# Designing a minibinder against a DjlA N-terminal domain

The target is a co-chaperone DjlA N-terminal domain-containing protein from Myxococcia.

Target sequence: MDVANKLAVCKVVAQAILSDAEITDEERAFLDKLMERYQLDPAQRREVLRRNVGDDPAELVRGIDDPGARETTLRELARAVATDGVLAAAEEQLLARVADALGIPREKVEDLIADAVLES

Starting binder, 71 residues: GPEDGFDPVLKEEGGVPTLEVYLPPDKSWKSWLKLMAKYWLDGEADKYEIEAVQDPDDPNYYKAIMRKKPQ

Folding the sequences together gives this model.
């Protein structure tokens, strides 16, 4: 996956974390490890953290055309927002909106999210 | 400004680099600001103690103070 897609994944995850009423240490640590795994440089990591609170994660994904990057985005987002392997109703709605924006078929969305959430 | 979201500004107060930002009050912002400070320090972050504070007199005002560790 190229660096532009890696940045897009991280920005979506960061934006979703900020849309919660409370940012958890687990969500923050997940994002930090994701940026490390993608080998983002410090300037890129700062750009991921610079977010307008009112921006919509679903709008950030519109430029992702690669099918593998689309699935990776949804998978990483589901892992980031799940708490103890559970999704609250608000997070399920967020994931549905993002999946629609990514063009992922509904039948695939449920399996993809379930697998991502159950993987530690 | 406070309405622009998370975009901290670097200042030096008495020679100590400090990130400052105005945000709606949330106890998790200190953790996010510490992470921004870590990436601002780049490869030098281990040489600093990073302290994130919410101003007790202005709950919208957050700082990350980056104090160099003693040798």
């Amino acid at each position: 996956m190229d660096v532009a897609n890696k940045l897009a994944v991280c920005k979506v995850v960061a934006q979703a974390i900020l849309s919660d009423a409370e940012i958890t240490d687990e969500e923050r640590a997940f994002l930090d490890k994701l940026m490390e795994r993608y080998q983002l440089d410090p300037a890129q990591r700062r750009e991921v953290l610079r977010r307008n609170v009112g921006d919509d994660p679903a709008e950030l994904v519109r430029g992702i055309d690669d099918p593998g990057a689309r699935e990776t985005t949804l998978r990483e987002l589901a892992r980031a927002v799940a708490t103890d392997g559970v999704l609250a109703a608000a997070e399920e709605q967020l994931l549905a909106r993002v999946a629609d924006a990514l063009g992922i078929p509904r039948e695939k969305v449920e399996d993809l999210i379930a697998d991502a959430v159950l993987e530690s | 400004g406070p309405e622009d979201g998370f975009d901290p500004v670097l200042k030096e107060e008495g020679g100590v680099p400090t990130l400052e930002v105005y945000l709606p009050p949330d106890k998790s912002w200190k953790s996010w600001l510490k992470l921004m400070a870590k990436y601002w320090l780049d490869g030098e972050a281990d040489k600093y103690e990073i302290e994130a504070v919410q101003d007790p007199d202005d709950p919208n005002y957050y700082k990350a103070i980056m104090r160099k560790k003693p040798q």

The site combines a largely helical, nonpolar patch of the target (Leu18, Leu31, Met35, Leu49) with charged neighbors (Arg28, Asp32, Arg46) and loops around Ile23 and Arg50 to Val53. The binder presents Trp29, Trp32, Leu35, Met36 and Tyr39 from its first helix, while Phe6 and Asp7 reach the target from an N-terminal loop. All structures here are computed, and the binding outcomes are drawn from those models rather than measured.

## Design 1: F6W/Y39R

Introduce F6W/Y39R and what you get is a steep decline in predicted binding. In the starting binder, Phe6 rests against target Leu49, while Tyr39 hydrogen-bonds to target Asp32 and lies against Met35, Arg45 and Leu49. The variant cannot be placed reliably. Arginine may suit this arginine-flanked pocket poorly, but the bulkier Trp6 could also be responsible.

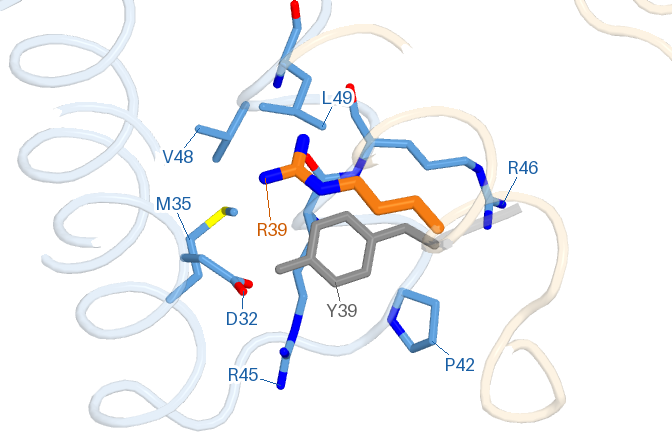
Y39R overlaid on the earlier pose near target Asp32, Met35, Arg45 and Leu49, with the old side chain gray, the new one orange and target residues blue. These views use one predicted model apiece and draw its polar contacts as dashes; the description keeps to bonds found in a majority of the models.

## Design 2: D26G/L35M

The D26G/L35M variant is predicted to bind the target better. Binder Met35 keeps leucine's contacts with target Arg28 and Leu49, though not Asp32. Gly26 only grazes the target, but neighboring Lys27 now hydrogen-bonds to the backbone of target Asp20 and meets Ala21 and Ile23. Glycine may let this loop settle while removing a negative charge near target Glu22. The design becomes the current lead.

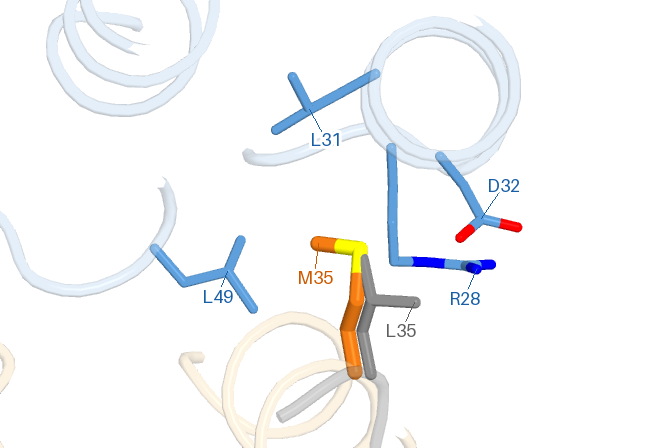
L35M beside target Arg28, Leu31, Asp32 and Leu49.

## Design 3: D4A/S28D

Given D4A/S28D, the model would expect improved binding. Binder position 4 loses its backbone hydrogen bond to target Val53, and position 28 still only brushes target Ile23. Binder Ser31, however, regains a hydrogen bond to target Arg28 that the starting design had. The direct contacts do not explain the gain. Both substitutions carry forward into the current lead.

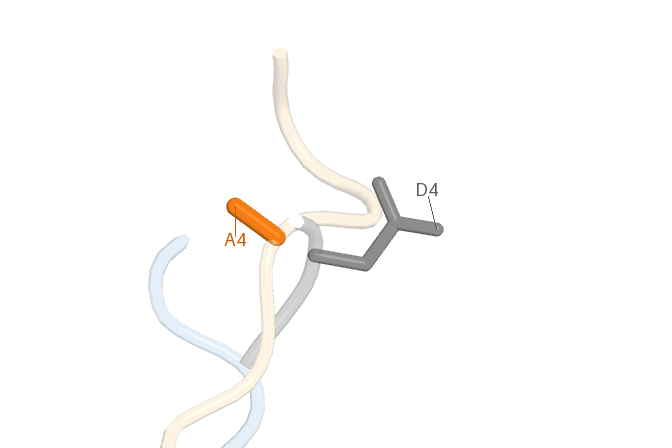
D4A, with no target residue near enough to be drawn.

## Design 4: W29L/Y39H

Introduce W29L/Y39H and predicted binding falls sharply. Binder Trp29 normally covers target Leu18 and Val53, and Tyr39 reaches Asp32 on the target. Both replacements are smaller and may leave those surfaces unfilled, but the model finds no dependable pose to examine.

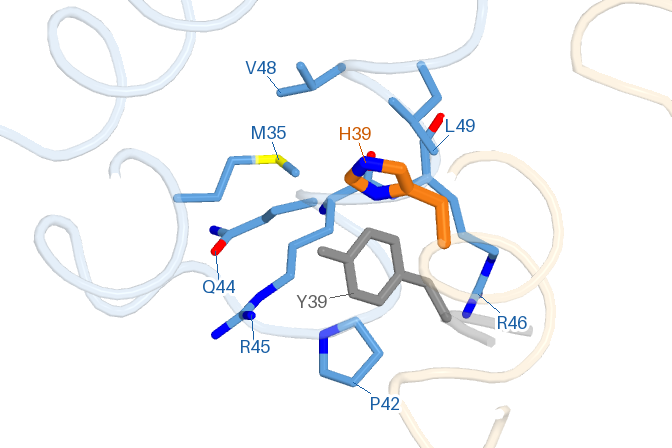
Y39H overlaid on the earlier pose near target Met35, Arg45, Arg46 and Leu49.

## Design 5: F6I/M36A

The F6I/M36A variant binds the target much worse in the model. Binder Ile6 retains the backbone bond to target Arg51 but contacts Leu18 instead of Leu49. Ala36 hardly reaches target Leu49 and loses Arg46, both of which methionine covered. Binder Trp32 also loses its bond to the Leu49 backbone, and Ser31 its bond to Arg28. Poorer coverage of Leu49 is a plausible cause.

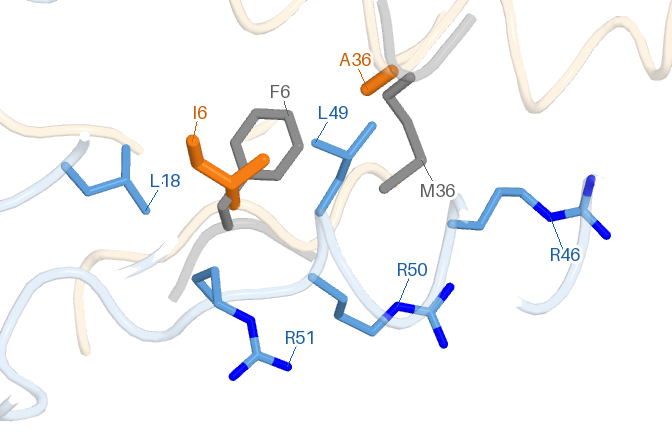
F6I/M36A among target Leu18, Arg46, Leu49, Arg50 and Arg51.

## Design 6: W32M/Y39E

Given W32M/Y39E, the model would expect greatly diminished binding. Binder Trp32 spans target Ala14, Leu18, Ile23, Leu31 and Leu49 and hydrogen-bonds to the Leu49 backbone. Methionine lacks both the broad ring and its NH donor, and Glu39 would bring a negative charge near target Asp32. Either could explain why no credible complex emerges.

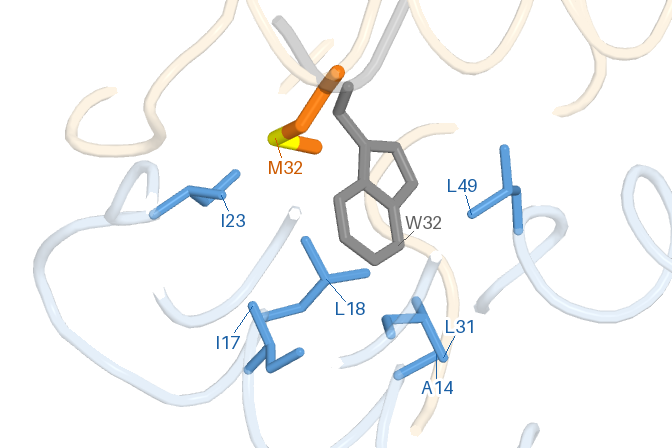
W32M overlaid on the earlier pose near target Ala14, Leu18, Ile23, Leu31 and Leu49.

## Design 7: P2K/D28S

Introduce P2K/D28S and the result is a large decline in predicted binding. Binder position 2 has no lasting target contact either way, and position 28 continues to skim target Ile23. Binder Ser31 loses its hold on target Arg28, while Trp32 gains contact with Ile17. Asp28 may help indirectly, perhaps by stabilizing the start of the binder helix, but the accompanying P2K leaves that uncertain.

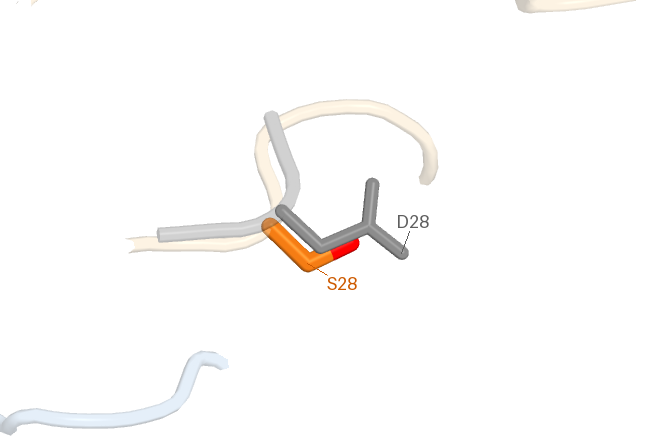
D28S, with no target residue within drawing range.

## Design 8: G5T/G43P

The G5T/G43P variant is expected to bind the target better. Binder Gly5 only skirted the target loop, whereas Thr5 hydrogen-bonds to its Asn52. Pro43 stays clear of the target, although replacing either glycine may stiffen the binder. Binder Trp32 gains contact with target Arg28, while the Phe6 contact with target Leu49 and the Lys38 salt bridge to target Asp32 disappear. This becomes the current lead.

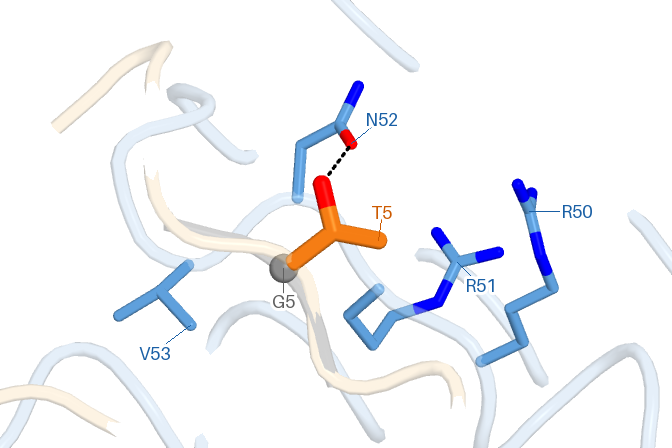
G5T beside the target loop from Arg50 to Val53.

## Design 9: D7E/Y39L

Given D7E/Y39L, the model would expect far weaker binding. Binder Glu7 still touches target Arg50 but lacks aspartate's salt bridge. Leu39 has no hydroxyl to offer target Asp32 and instead lies against Arg28, Leu31 and Leu49 as the binder shifts. The Thr5 bond to target Asn52 is lost too. Preserving charge and hydrophobicity appears insufficient to preserve the pose.

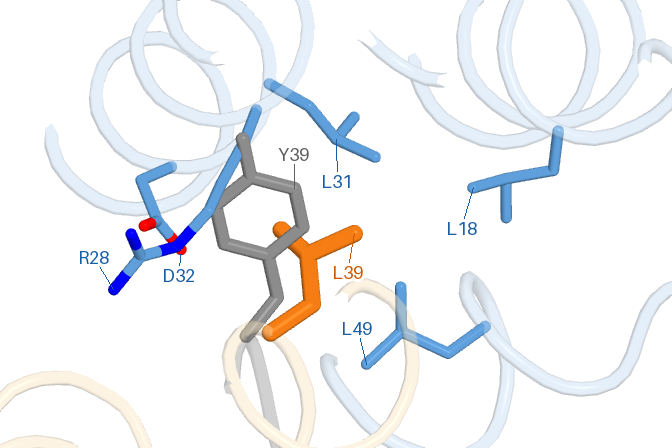
Y39L near target Arg28, Leu31, Asp32 and Leu49, with the old binder overlaid on the new pose.

## Design 10: D7N/M35A

Introduce D7N/M35A and what you get is a severe drop in predicted binding. Neutral Asn7 cannot form the salt bridge to target Arg50, and Ala35 offers little of methionine's reach toward target Arg28 and Leu49. The binder's placement becomes uncertain, and the two effects cannot be separated.

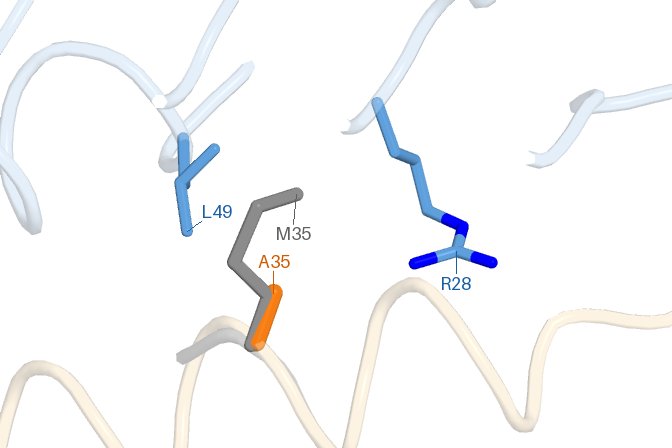
M35A overlaid on the earlier pose beside target Arg28 and Leu49.

## Design 11: A4L/D42S

The A4L/D42S variant is predicted to bind the target far worse. In the current lead, Ala4 nestles against target Val53 with a backbone hydrogen bond, and Asp42 contacts target Pro42. Both replacements make only glancing contact. Binder Thr5 and Lys27 also lose their bonds to target Asn52 and Asp20, respectively. Leucine may be too bulky for the close approach of the two loops.

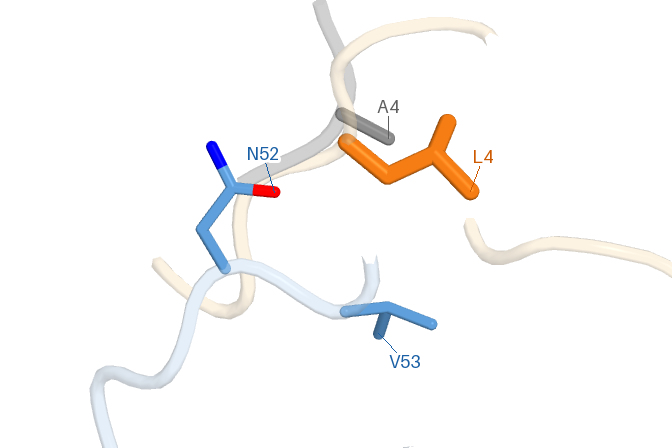
A4L beside target Asn52 and Val53.

## Design 12: P25K/W32Y

Given P25K/W32Y, the model would expect much poorer binding. Binder position 25 remains away from the target. Tyr32 keeps the backbone bond to target Leu49 and contact with Leu18, but loses Ala14, Ile23, Arg28 and Leu31. The smaller ring probably underfills this pocket, though removing proline could also loosen the preceding binder loop.

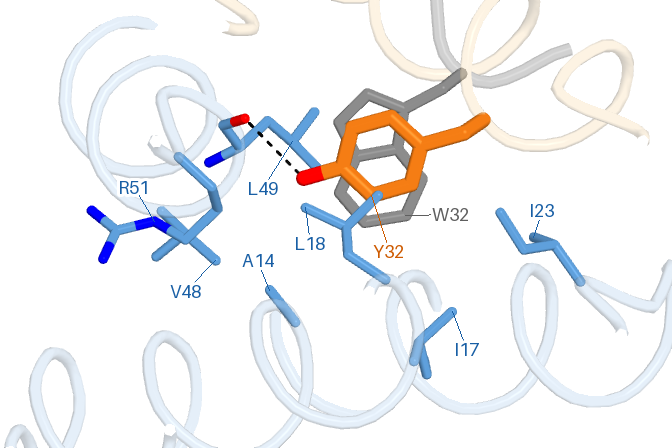
W32Y among target Ala14, Leu18, Ile23 and Leu49.

## Design 13: M35A/Y39M

Introduce M35A/Y39M and predicted binding declines substantially. The pose shifts: binder Ala35 meets target Ile23 instead of Arg28 and Leu49, and Met39 lies against target Arg28, Leu31 and Leu49 without tyrosine's bond to Asp32. Binder Lys27 loses its bonds to the target backbone. The resemblance to Design 9 suggests that Tyr39 helps hold the helix in register.

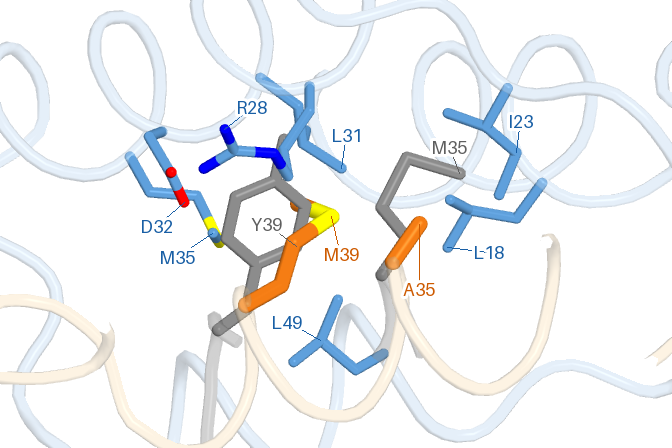
M35A/Y39M near target Ile23, Arg28, Leu31 and Leu49, with the old binder overlaid on the new pose.

## Design 14: D7Y/D28V

The D7Y/D28V variant binds the target far worse in the prediction. Binder Tyr7 touches target Arg50 but cannot pair with its charge. Val28 gains a backbone bond to target Ala21 and contact with Glu22, yet binder Ser31 loses its bond to target Arg28, and Trp29 leaves target Val53. The new contacts apparently do not compensate.

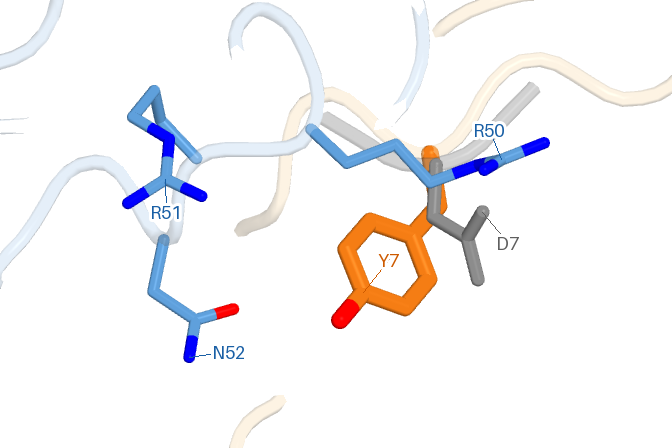
D7Y beside target Arg50, Arg51 and Asn52.

## Design 15: S31I/M35D

Given S31I/M35D, the model would expect sharply diminished binding. Binder Ile31 lacks the hydroxyl that bonds to target Arg28. Asp35 could in principle pair with that arginine, but would also put a charge against nonpolar target Leu49. No trustworthy pose is found to distinguish these effects.

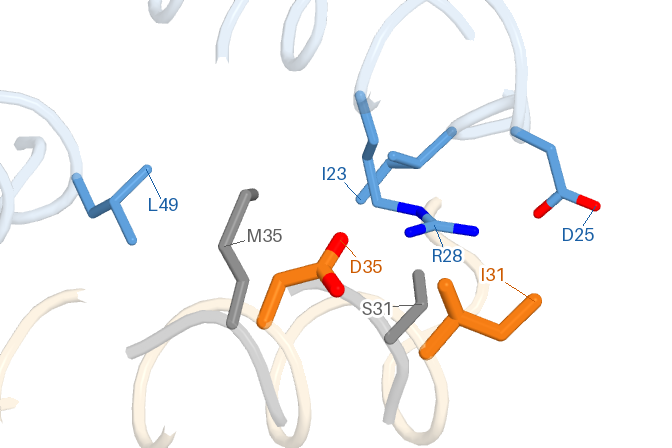
S31I/M35D overlaid on the earlier pose near target Ile23, Asp25, Arg28 and Leu49.

## Design 16: F6H/P24V

Introduce F6H/P24V and what you get is a large loss of predicted binding, with no settled pose. In the current lead, Phe6 bonds to target Arg51 through its backbone, and Pro24 only brushes target Val53. These modest contacts do not explain the result; either side chain may matter for the binder's own shape.

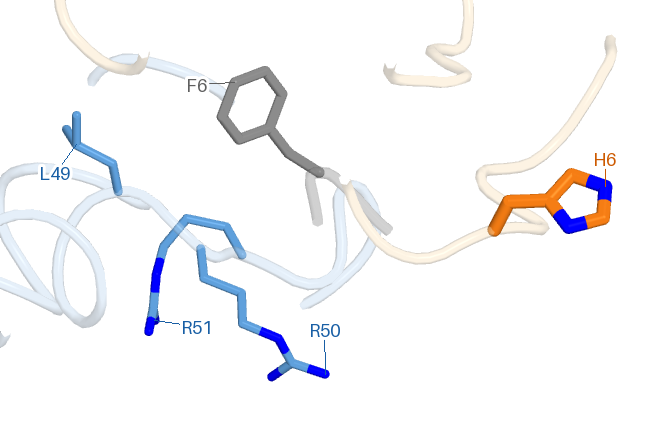
F6H overlaid on the earlier pose near target Leu49, Arg50 and Arg51.

## Design 17: K27E/M36F

The K27E/M36F variant is expected to bind the target much worse. Binder Lys27 hydrogen-bonds to the backbone of target Leu18 and Asp20. Glutamate cannot donate such bonds from its side chain and would face an acidic loop. Rigid Phe36 may also fit less well than methionine against target Arg46 and Leu49. The model cannot dock the variant convincingly.

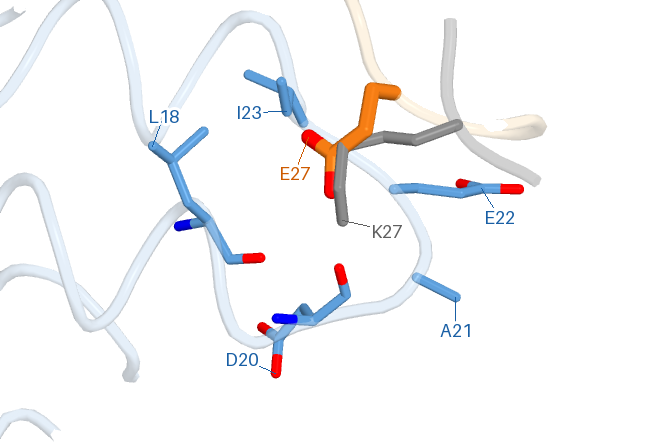
K27E overlaid on the earlier pose near target Leu18, Asp20, Glu22 and Ile23.

## Design 18: F6L/M35W

Given F6L/M35W, the model would expect greatly weakened binding. Both new residues add contacts: binder Leu6 meets target Leu18, Arg51 and Val53, while Trp35 reaches target Leu31 and hydrogen-bonds to Asp32. Binder Trp32, however, loses target Ala14 and Arg28, and Ser31 sits less closely against Arg28. A second large ring may crowd Trp32, so local gains can come at a neighbor's expense.

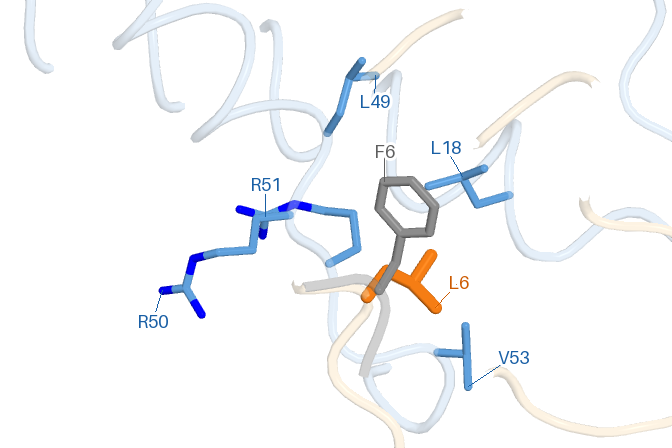
F6L among target Leu18, Leu49, Arg51 and Val53.

## Design 19: W29Q/D42Q

Introduce W29Q/D42Q and predicted binding drops steeply. Binder Gln42 preserves contact with target Pro42, but Gln29 abandons the Leu18 and Val53 surface that tryptophan covered. Binder Lys27 also loses its grip on the target backbone and Ile23. Removal of the large nonpolar ring is the likelier cause, although it is not tested alone.

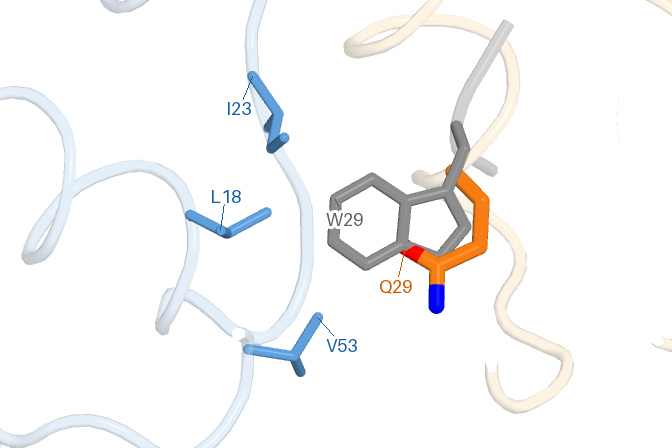
W29Q near target Leu18, Ile23 and Val53.

## The resulting binder

Design 8 is the best overall, carrying D4A/G5T/D26G/S28D/L35M/G43P. Its interface is modelled with confidence, and its predicted binding is far better than that of the starting design.

Final sequence: GPEATFDPVLKEEGGVPTLEVYLPPGKDWKSWLKMMAKYWLDPEADKYEIEAVQDPDDPNYYKAIMRKKPQ

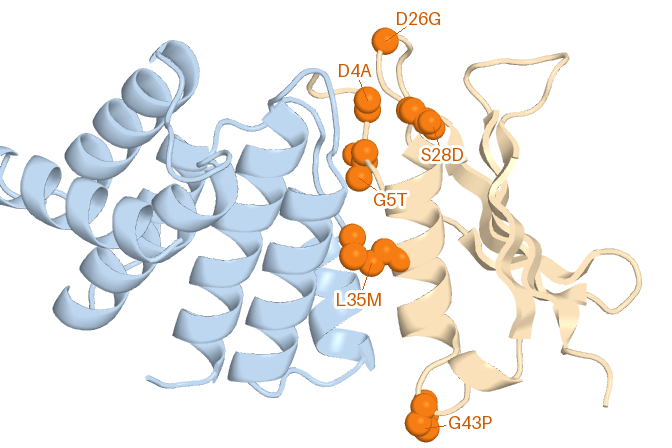
The final complex, with the target pale blue, the binder pale orange and side chains that differ from the start as orange spheres.

## What this target wants from a binder

Because the substitutions come in pairs, the preferences at individual positions are inferences. The predictions favor a binder helix with large aromatic anchors: Trp29 over target Leu18 and Val53, Trp32 in the pocket bounded by Ala14, Leu18, Leu31 and Leu49, and Tyr39 combining nonpolar contact with a hydrogen bond to target Asp32. Between them, flexible methionines at binder positions 35 and 36 cover target Leu49 and the flanking arginines.

Around this core, the models favor precise polar partners: binder Asp7 for target Arg50, Thr5 for Asn52, Ser31 for Arg28, and Lys27 for the backbone at Leu18 and Asp20. The predicted gains come with small changes, mostly in the binder's loops, including Ala4, Gly26, Asp28 and Pro43. Phe6 is also worth keeping, as every design that replaces it fares far worse.

The predictions argue against replacing the aromatic anchors, shortening either methionine to alanine, adding bulk at binder positions 4, 35 or 36, and disturbing the charges at 7 and 27. An added contact appears useful only when the rest of the interface stays seated.